# Reshaping a minibinder against a bacterial PqqD family protein

This site asks one small protein to satisfy several kinds of chemistry at once. The target, a bacterial PqqD family protein, presents an exposed strand edge with backbone groups available for hydrogen bonding, a hydrophobic recess between helices, and a sheet surface where greasy and polar side chains mingle. An 89-residue minibinder has to meet them all while keeping its own fold.

Every structure and outcome here is computed, with no experimental confirmation.

Target sequence: MKRKESFLLQQVGDENLLVPIGAQVMDTNGIITLNASAVLIWEQLVEEKTEAELAAGLVERFDVGHDRAVADVRTFIGELRENGLLA

Starting binder: SISLVELVKDILKDMLEVAKEAKGEEEPGDRFVNMERYKISRKDAKKITKKRKRRYRKDDNEDLSEEDKKELKNLKLLILSFVNNIKNN

Modelled complex:
């Protein structure tokens, strides 16, 4: 899976926000925030990645257990898909 | 005095604070990987914008770098997304 190119990451204060660009701005309803772990996943999705690769990235960066990382990646990918954020 | 970029950032921070208070009932501490969507009414967005702009009187720093122009464009897109009226041309 890979992220859509129509959204950019922008930091405002302590918040990480997804910026819709081009025509996407007219179809977006509300603003999306990501925490630090979600930002790591989002940045890795600039290239094609598997759930296993994303989970490994979380384990490596955040001292989180493997089973927790896999579960949280699956949940987050589902949320990205439901919100139309995946290519 | 503050720059135009800082003004728009302050507007976004105020809007986000209002939207978070309105949403209010989530337990944020348990989610290791978290994504949230926030909305604000057009009335509240206009009120916040008008309040902040009232105290921003000068354009004495209108000489924006290219990086500031790009950031400002992104920040304005965020505001539009926040108050989106779902009208397509």
């Amino acid at each position: 899976m890979k992220r859509k190119e129509s959204f950019l990451l922008q930091q405002v204060g302590d918040e990480n926000l997804l910026v819709p660009i081009g025509a996407q701005v007219m179809d977006t309803n509300g603003i999306i925030t990501l925490n630090a772990s979600a930002v790591l996943i989002w940045e890795q999705l600039v290239e094609e990645k598997t759930e296993a690769e994303l989970a490994a990235g979380l384990v490596e960066r955040f001292d989180v257990g493997h089973d927790r990382a896999v579960a949280d990646v699956r949940t987050f990918i589902g949320e990205l898909r439901e919100n139309g954020l995946l290519a | 005095s503050i720059s135009l970029v800082e003004l728009v950032k302050d507007i976004l921070k105020d809007m986000l604070e209002v939207a978070k208070e309105a949403k209010g009932e989530e337990e944020p501490g348990d989610r290791f990987v978290n994504m949230e969507r926030y909305k604000i009414s057009r009335k509240d967005a206009k009120k916040i914008t008008k309040k902040r702009k009232r105290r921003y009187r000068k354009d004495d720093n209108e000489d924006l770098s290219e990086e500031d122009k790009k950031e400002l464009k992104n920040l304005k897109l965020l505001i539009l997304s926040f108050v989106n009226n779902i009208k397509n041309n």

At the start, the binder's first and third helices lie against the target's sheet, a loop reaches toward the recess, and a short strand pairs with the exposed edge. Each round makes two replacements in the baseline, the best design so far. Target residues are labelled as such, and all others belong to the binder.

Round 1. Tyrosine goes in place of Phe32, a loop residue resting against target Ser37, Leu58, Phe62 and Val64, and threonine in place of Tyr38, a strand residue covering target Thr33. As far as predicted binding goes, the pair is detrimental, and it is dropped. Tyr32 adds a hydrogen bond to target Asp72 but leaves target Leu58. Thr38 keeps the backbone pairing with target Ile31 yet no longer covers target Thr33. Lost packing may explain the result, though neither replacement can be singled out.

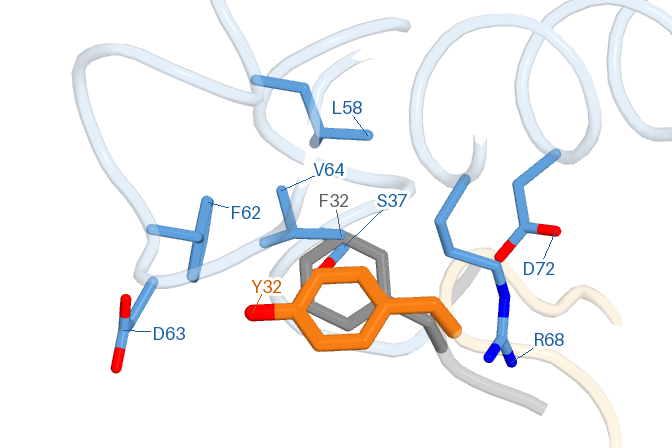
Tyrosine in place of Phe32 near target Leu58, Phe62 and Asp72, with the old side chain gray, the new one orange and target residues blue. These views use one predicted model apiece and draw its polar contacts as dashes; the text counts only contacts that most of the models share.

Round 2. Aspartate goes in place of Asn34, whose backbone bonds to target Asn35, and lysine in place of Asn74, which touches target Val19 from the third helix. With both built in, the target is expected to find an essentially unchanged partner, so the baseline stays. Asp34 preserves every contact, as suits a position working through its backbone. Lys74 adds a hydrogen bond to target Gln10 without evident reward.

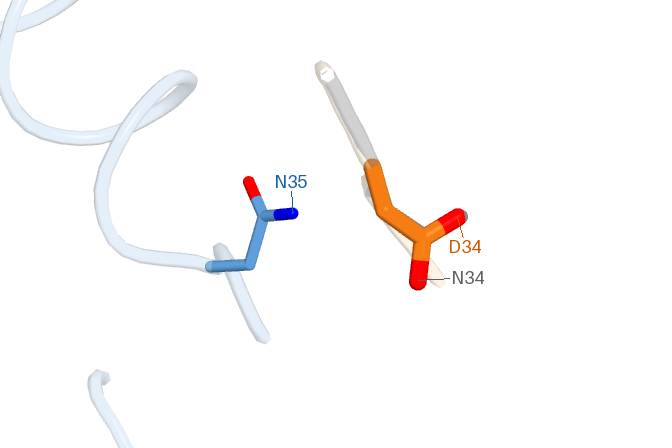
Aspartate in place of Asn34, beside target Asn35.

Round 3. Phenylalanine goes in place of Leu16, which meets target Glu15 and Thr33 from the first helix, and glutamine in place of Glu71, a third-helix hydrogen-bond partner of target Gln10. Predicted affinity is diminished versus the baseline, and both are discarded. Phe16 also reaches target Leu17 and Ile31, while Gln71 only grazes target Gln10. The salt bridge from Lys20 to target Glu15 disappears, as does Lys9's contact with target Val12, suggesting that the larger ring shifts its helix.

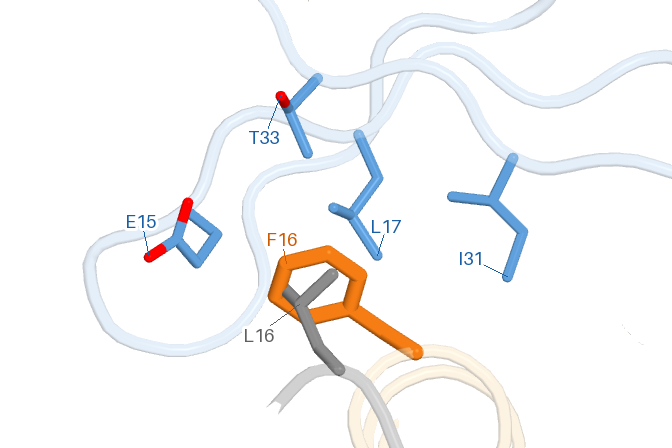
Phenylalanine in place of Leu16, among target Glu15, Leu17, Ile31 and Thr33.

Round 4. Proline goes in place of Lys39, which lies against target Asn29 just past the strand. Alanine goes in place of Ser81, which touches target Pro20 and Thr28 and makes a backbone hydrogen bond with target Gly30. Probably, this leaves the binder holding the target less tightly in the model, and neither is kept. Pro39 merely brushes target Gly30, and Ala81 retains only target Thr28. Both loosen the hold on the same target loop, a plausible source of the loss.

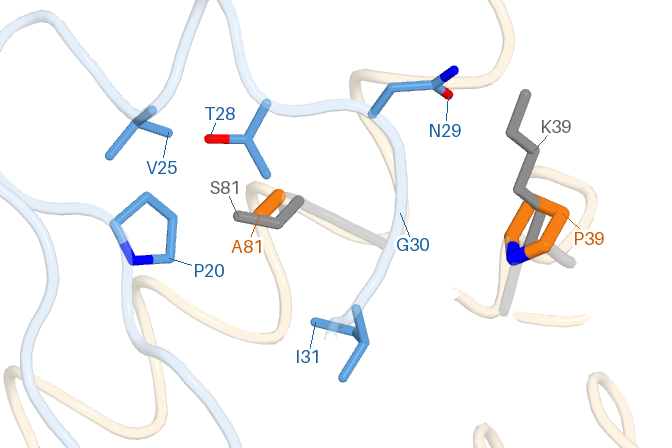
Alanine in place of Ser81 and proline in place of Lys39, near target Pro20, Thr28, Asn29 and Gly30.

Round 5. Isoleucine goes in place of Phe32, the ring against target Leu58 and Phe62, and aspartate in place of Glu36, whose backbone pairs with target Thr33. For predicted binding the combination is neutral, and the baseline stands. Ile32 gives up those two contacts, keeps target Val64 and leans toward target Arg68 and Asp72. Its backbone bonds to target Asn35 and Ser37 survive, as does the pairing at position 36, which may be why the new shapes are tolerated.

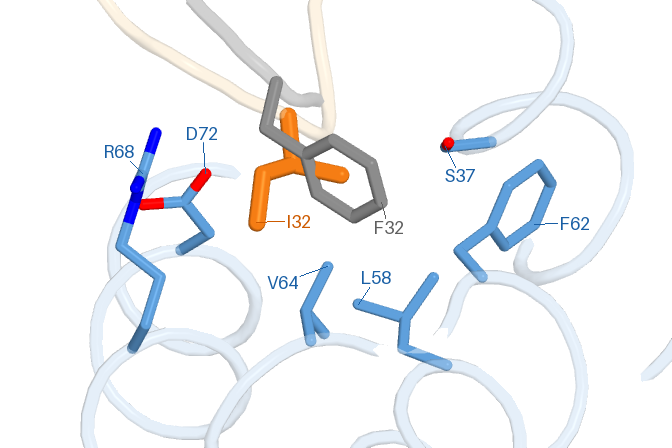
Isoleucine in place of Phe32, with target Leu58, Phe62, Val64, Arg68 and Asp72.

Round 6. Leucine goes in place of Met35, a strand residue reaching target Ile32, Leu34, Phe76, Glu79 and Leu80. Phenylalanine goes in place of Leu78, which faces target Gln10, Leu17, Val19 and Ile31 from the third helix. The target is predicted to find this binder a tighter partner, and it becomes the baseline. Leu35 confines itself to target Ile32, Leu34 and Phe76, while Phe78 covers target Val19, Pro20 and Ile31. Met15 also gains target Ile31, and Leu75 gains target Val19. Both new side chains now touch only nonpolar residues, a likely advantage whose credit cannot be divided.

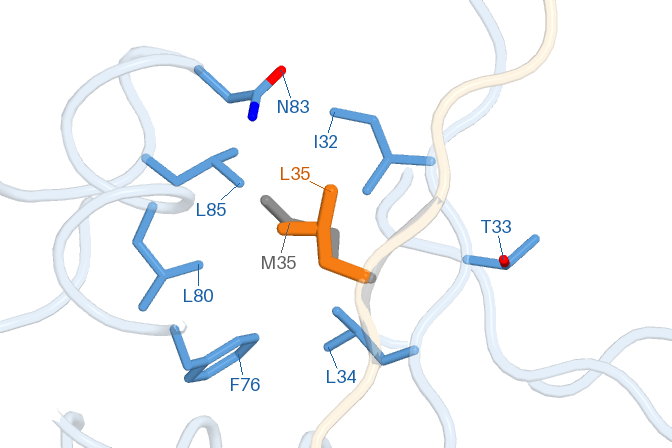
Leucine in place of Met35, among target Ile32, Leu34, Phe76 and Leu80.

Round 7. Methionine goes in place of Leu16, the neighbour of target Glu15 and Thr33, and isoleucine in place of Leu75, which rests on target Val19. Computed affinity falls below the baseline's, so both leucines remain. Met16 trades target Thr33 for target Leu17, Ile75 scarcely reaches the target, and Glu71 loses its bond to target Gln10. The replacements are still hydrophobic, so shape seems the likelier problem.

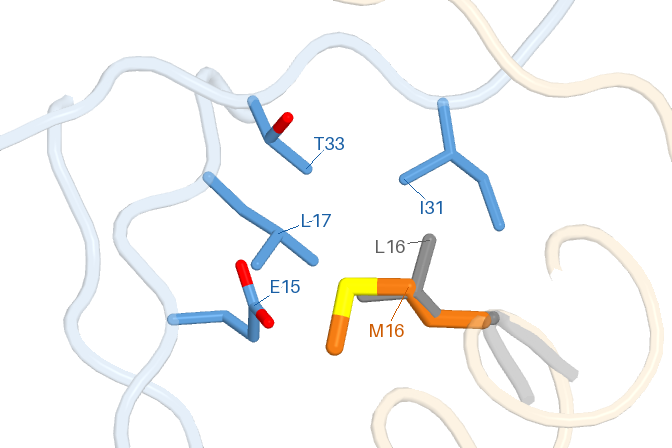
Methionine in place of Leu16, with target Glu15, Leu17 and Thr33.

Round 8. Serine goes in place of Arg42, a second-helix residue with no lasting target contact, and isoleucine in place of Glu71, which touches and hydrogen-bonds to target Gln10. The model suggests a binder that now holds the target more tightly, and both replacements enter the baseline. Ser42 stays clear of the target, Ile71 only skims target Gln10, and Leu77 gains target Gly22 and Val25. The third helix may settle differently, but the replaced residues' own contacts do not explain the gain.

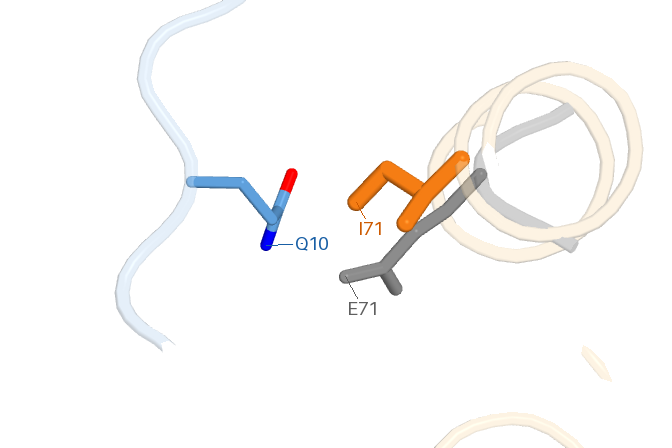
Isoleucine in place of Glu71, beside target Gln10.

Round 9. Phenylalanine goes in place of Lys13, which lightly brushes target Val12 and Gly13. Methionine goes in place of Arg37, which lies along target Gly30 and Ile32 and bonds to the backbone of target Asn29. The predicted effect on binding is neutral, and neither is adopted. Phe13 spreads over target Val12, Gly13 and Glu15, while Met37 keeps the packing but loses the hydrogen bond. Gain and loss may cancel, or arginine's long aliphatic stem may matter more than its charged tip.

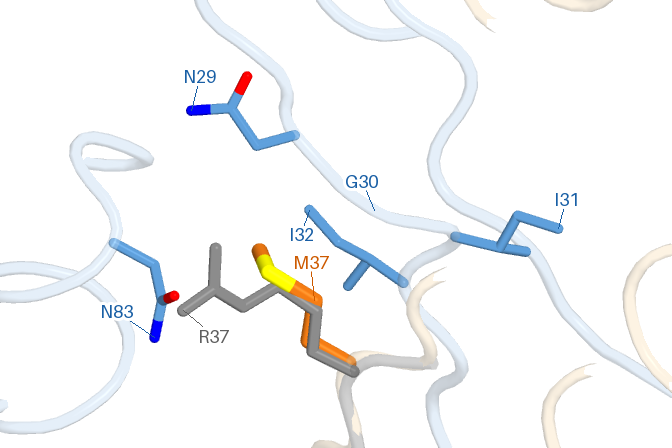
Methionine in place of Arg37, with target Asn29, Gly30 and Ile32.

Round 10. Asparagine goes in place of Leu12, a first-helix residue in faint contact with target Val12, and glutamate in place of Asn34, the partner of target Asn35. The target is expected to find this a far looser partner, and the pair is dropped. Glu34 keeps its contacts and Asn12 remains marginal, but Lys9, Arg37 and Leu77 each lose an interaction. Since position 34 has already tolerated an acid, one possibility is that Leu12 supports the binder's own helical packing, a job asparagine does poorly.

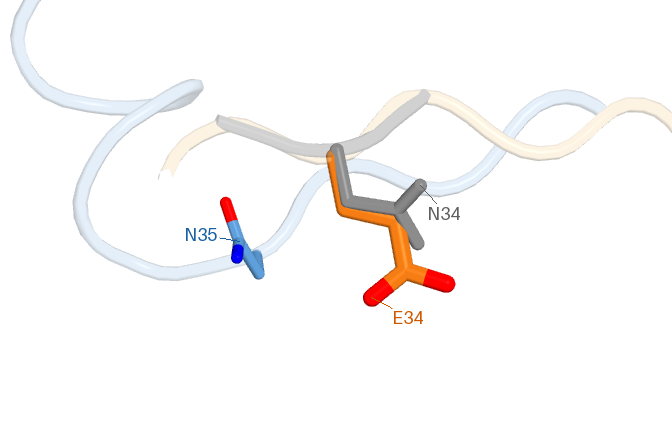
Glutamate in place of Asn34, beside target Asn35.

Round 11. Arginine goes in place of Leu75, which covers target Val19, and valine in place of Ile86, which touches target Met26 from the binder's tail. Modelled affinity is diminished, so the baseline is unchanged. Val86 still meets target Met26, but Arg75 turns to hydrogen-bond with target Gln10, and Leu77 loses target Gly22. As with isoleucine at position 75, a weaker hold on target Val19 accompanies the decline, and the polar bond apparently cannot compensate.

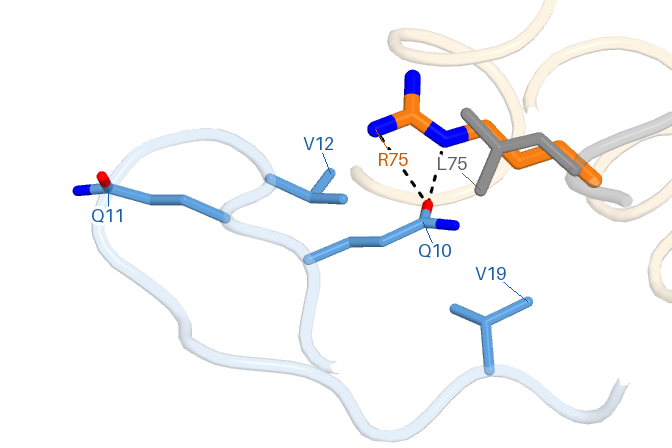
Arginine in place of Leu75, with target Gln10 and Val19.

Round 12. Valine goes in place of Arg37, which spans target Asn29, Gly30 and Ile32, and leucine in place of Phe82, which covers target Gly30 and Ile31 from the third helix. The binder is predicted to hold the target much less tightly, and both are rejected. Val37 makes only glancing contacts, and Leu82 moves to target Asn29. Leu16, Leu75 and Leu77 lose contacts too. Shortening two side chains probably leaves this strand edge poorly covered, whereas the longer methionine at position 37 maintained the packing.

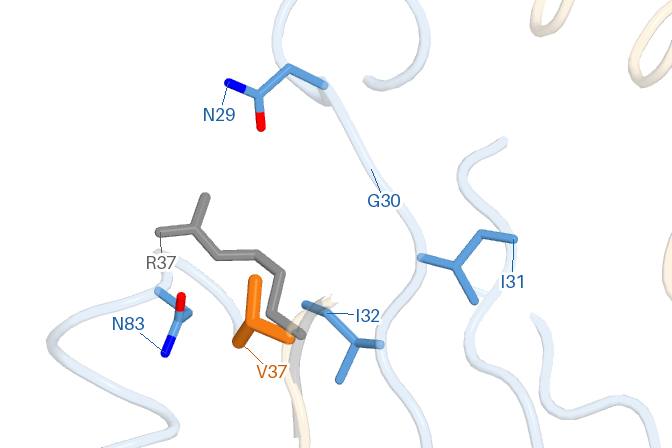
Valine in place of Arg37, with target Asn29, Gly30, Ile31 and Ile32.

Round 13. Histidine goes in place of Lys20, which forms a salt bridge with target Glu15, and tyrosine in place of the terminal Asn89, which grazes target Asn29. For predicted binding the pair is detrimental, and it is set aside. His20 offers target Glu15 only a hydrogen bond, and Tyr89 finds no stable contact. Asn88 loses its backbone pairing with target Met26, and Leu77 leaves target Gly22 and Val25. Weaker charge pairing or a displaced tail could be responsible.

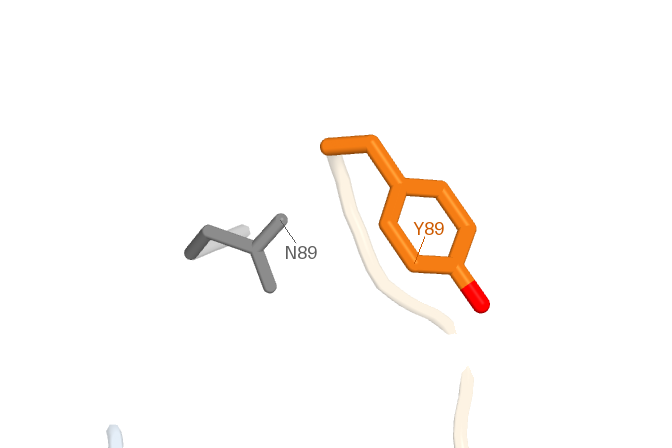
Tyrosine in place of Asn89, with the old binder laid onto the new pose and no target residue close enough to draw.

Round 14. Asparagine goes in place of Leu16, against target Glu15 and Thr33. Isoleucine goes in place of Val33, which sits in the recess formed by target Ser37, Ala38, Ile41, Leu58, Asp72 and Phe76. The target is predicted to find a far looser partner, and neither is retained. The model cannot place this binder reliably, so its new contacts are unknown. An extra carbon might overfill the recess, or asparagine might spoil the first helix's packing.

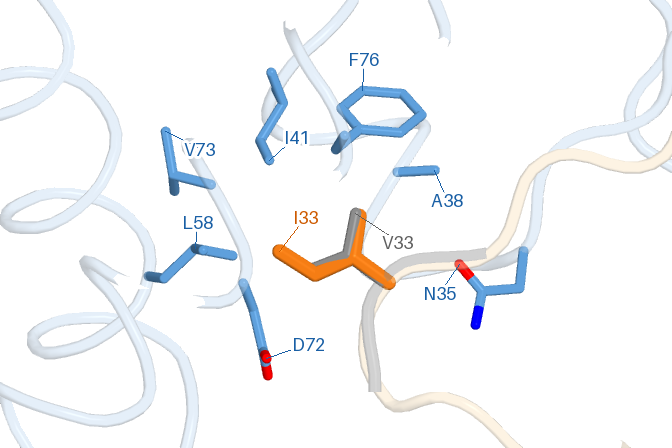
Isoleucine in place of Val33, among target Ala38, Ile41, Leu58, Asp72 and Phe76.

Round 15. Glutamate goes in place of Lys9, which lies on target Val12, and tyrosine in place of Phe82, the ring over target Gly30 and Ile31. Predicted affinity slips below that of the baseline, which stays. Glu9 bonds to target Gln10 and Tyr82 to the backbone of target Gly30, but they abandon target Val12 and Ile31 respectively. Hydrogen bonds must compete with water and may not repay that lost nonpolar contact. Leucine at position 82 also gave up target Ile31.

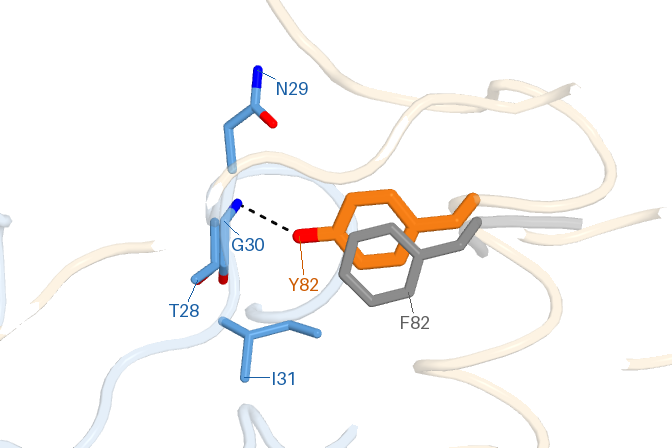
Tyrosine in place of Phe82, with target Gly30 and Ile31.

Round 16. Lysine goes in place of Asn34, beside target Asn35, and aspartate in place of Leu77, which touches target Gly22 and Val25. Probably, the modelled binder holds the target just as tightly, and the baseline is kept. Lys34 preserves the backbone bonds, as both acids did. Asp77 all but leaves the target, while the backbones of Phe32 and Val33 gain bonds to target Asp72. Either these compensate or Leu77 contributes little, which cautions against crediting it for round 8.

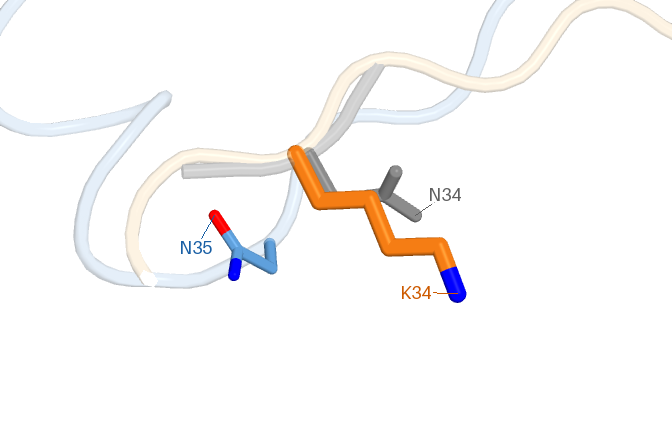
Lysine in place of Asn34, beside target Asn35.

Round 17. Lysine goes in place of Glu17, a first-helix residue without steady target contact, and valine in place of Phe78, which covers target Val19, Pro20 and Ile31. As far as computed binding goes, this is strongly detrimental, and both are discarded. Lys17 stays out of contact, Val78 reaches only target Pro20, and Lys87 loses its bonds to the backbone of target Val25 and Thr28. Together with round 6, this suggests that position 78 needs hydrophobic bulk, although the charge reversal may contribute.

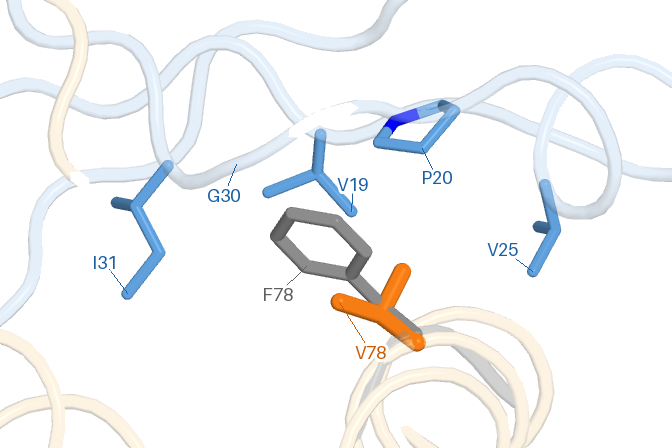
Valine in place of Phe78, with target Val19, Pro20 and Ile31.

Round 18. Tyrosine goes in place of Phe32, against target Ser37, Leu58, Phe62 and Val64, and aspartate in place of Asn74, which now touches target Leu8 and Ile21. The target is expected to find an about equally tight partner, so the baseline stays. Tyr32 keeps all that packing and shifts one backbone bond from target Ser37 to target Asp72. Asp74 retains only target Ile21. Tolerance of tyrosine here hints that threonine at position 38 caused the loss in round 1, though the baselines differ.

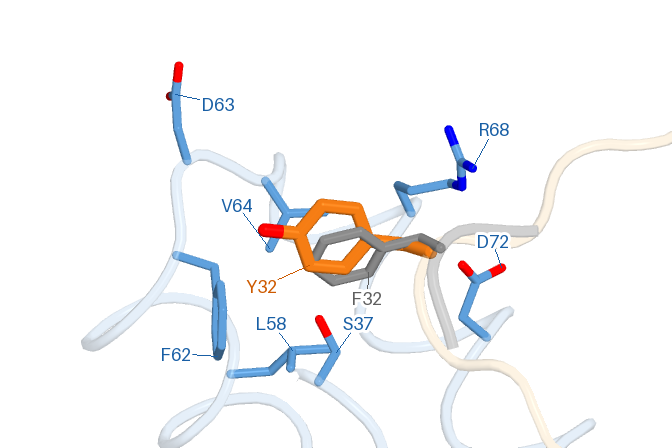
Tyrosine in place of Phe32, with target Ser37, Leu58, Phe62, Val64 and Asp72.

The best design is the baseline established in round 8, carrying Leu35, Ser42, Ile71 and Phe78. It is predicted to bind far better than the start, with a confidently modelled interface.

Final binder: SISLVELVKDILKDMLEVAKEAKGEEEPGDRFVNLERYKISSKDAKKITKKRKRRYRKDDNEDLSEEDKKILKNLKLFILSFVNNIKNN

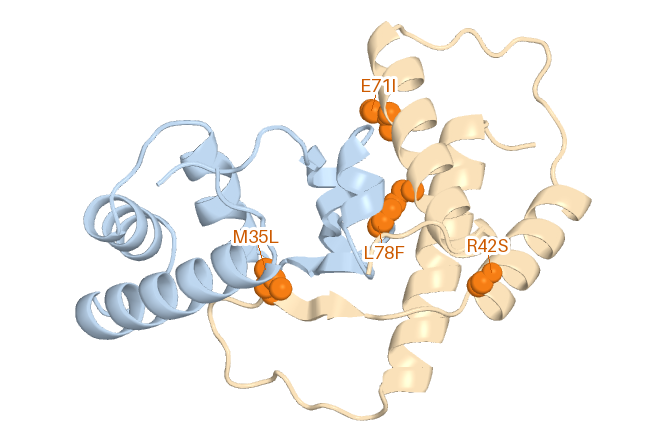
The final complex, with the target pale blue, the binder pale orange and side chains that differ from the start as orange spheres.

Because all replacements came in pairs, preferences at single positions remain inferences. The predictions favor a strand whose backbone, from position 34 through 38, pairs with the target's edge from Ile31 to Asn35. Val33 occupies the recess, Leu35 meets target Ile32, Leu34 and Phe76, and a long side chain at 37 covers target Gly30 and Ile32. Across the sheet, they favor phenylalanine at 78 and 82 over target Ile31, leucine at 75 on target Val19, leucine at 16 on target Thr33, and lysine at 20 beside target Glu15.

Positions 34 and 74 appear to accept either charge, and 32 accepts several bulky side chains. The predictions argue against shrinking 37, 78 or 82, putting asparagine at 12 or 16, or casually enlarging Val33. They also discourage trading nonpolar coverage of the target's sheet for an extra hydrogen bond.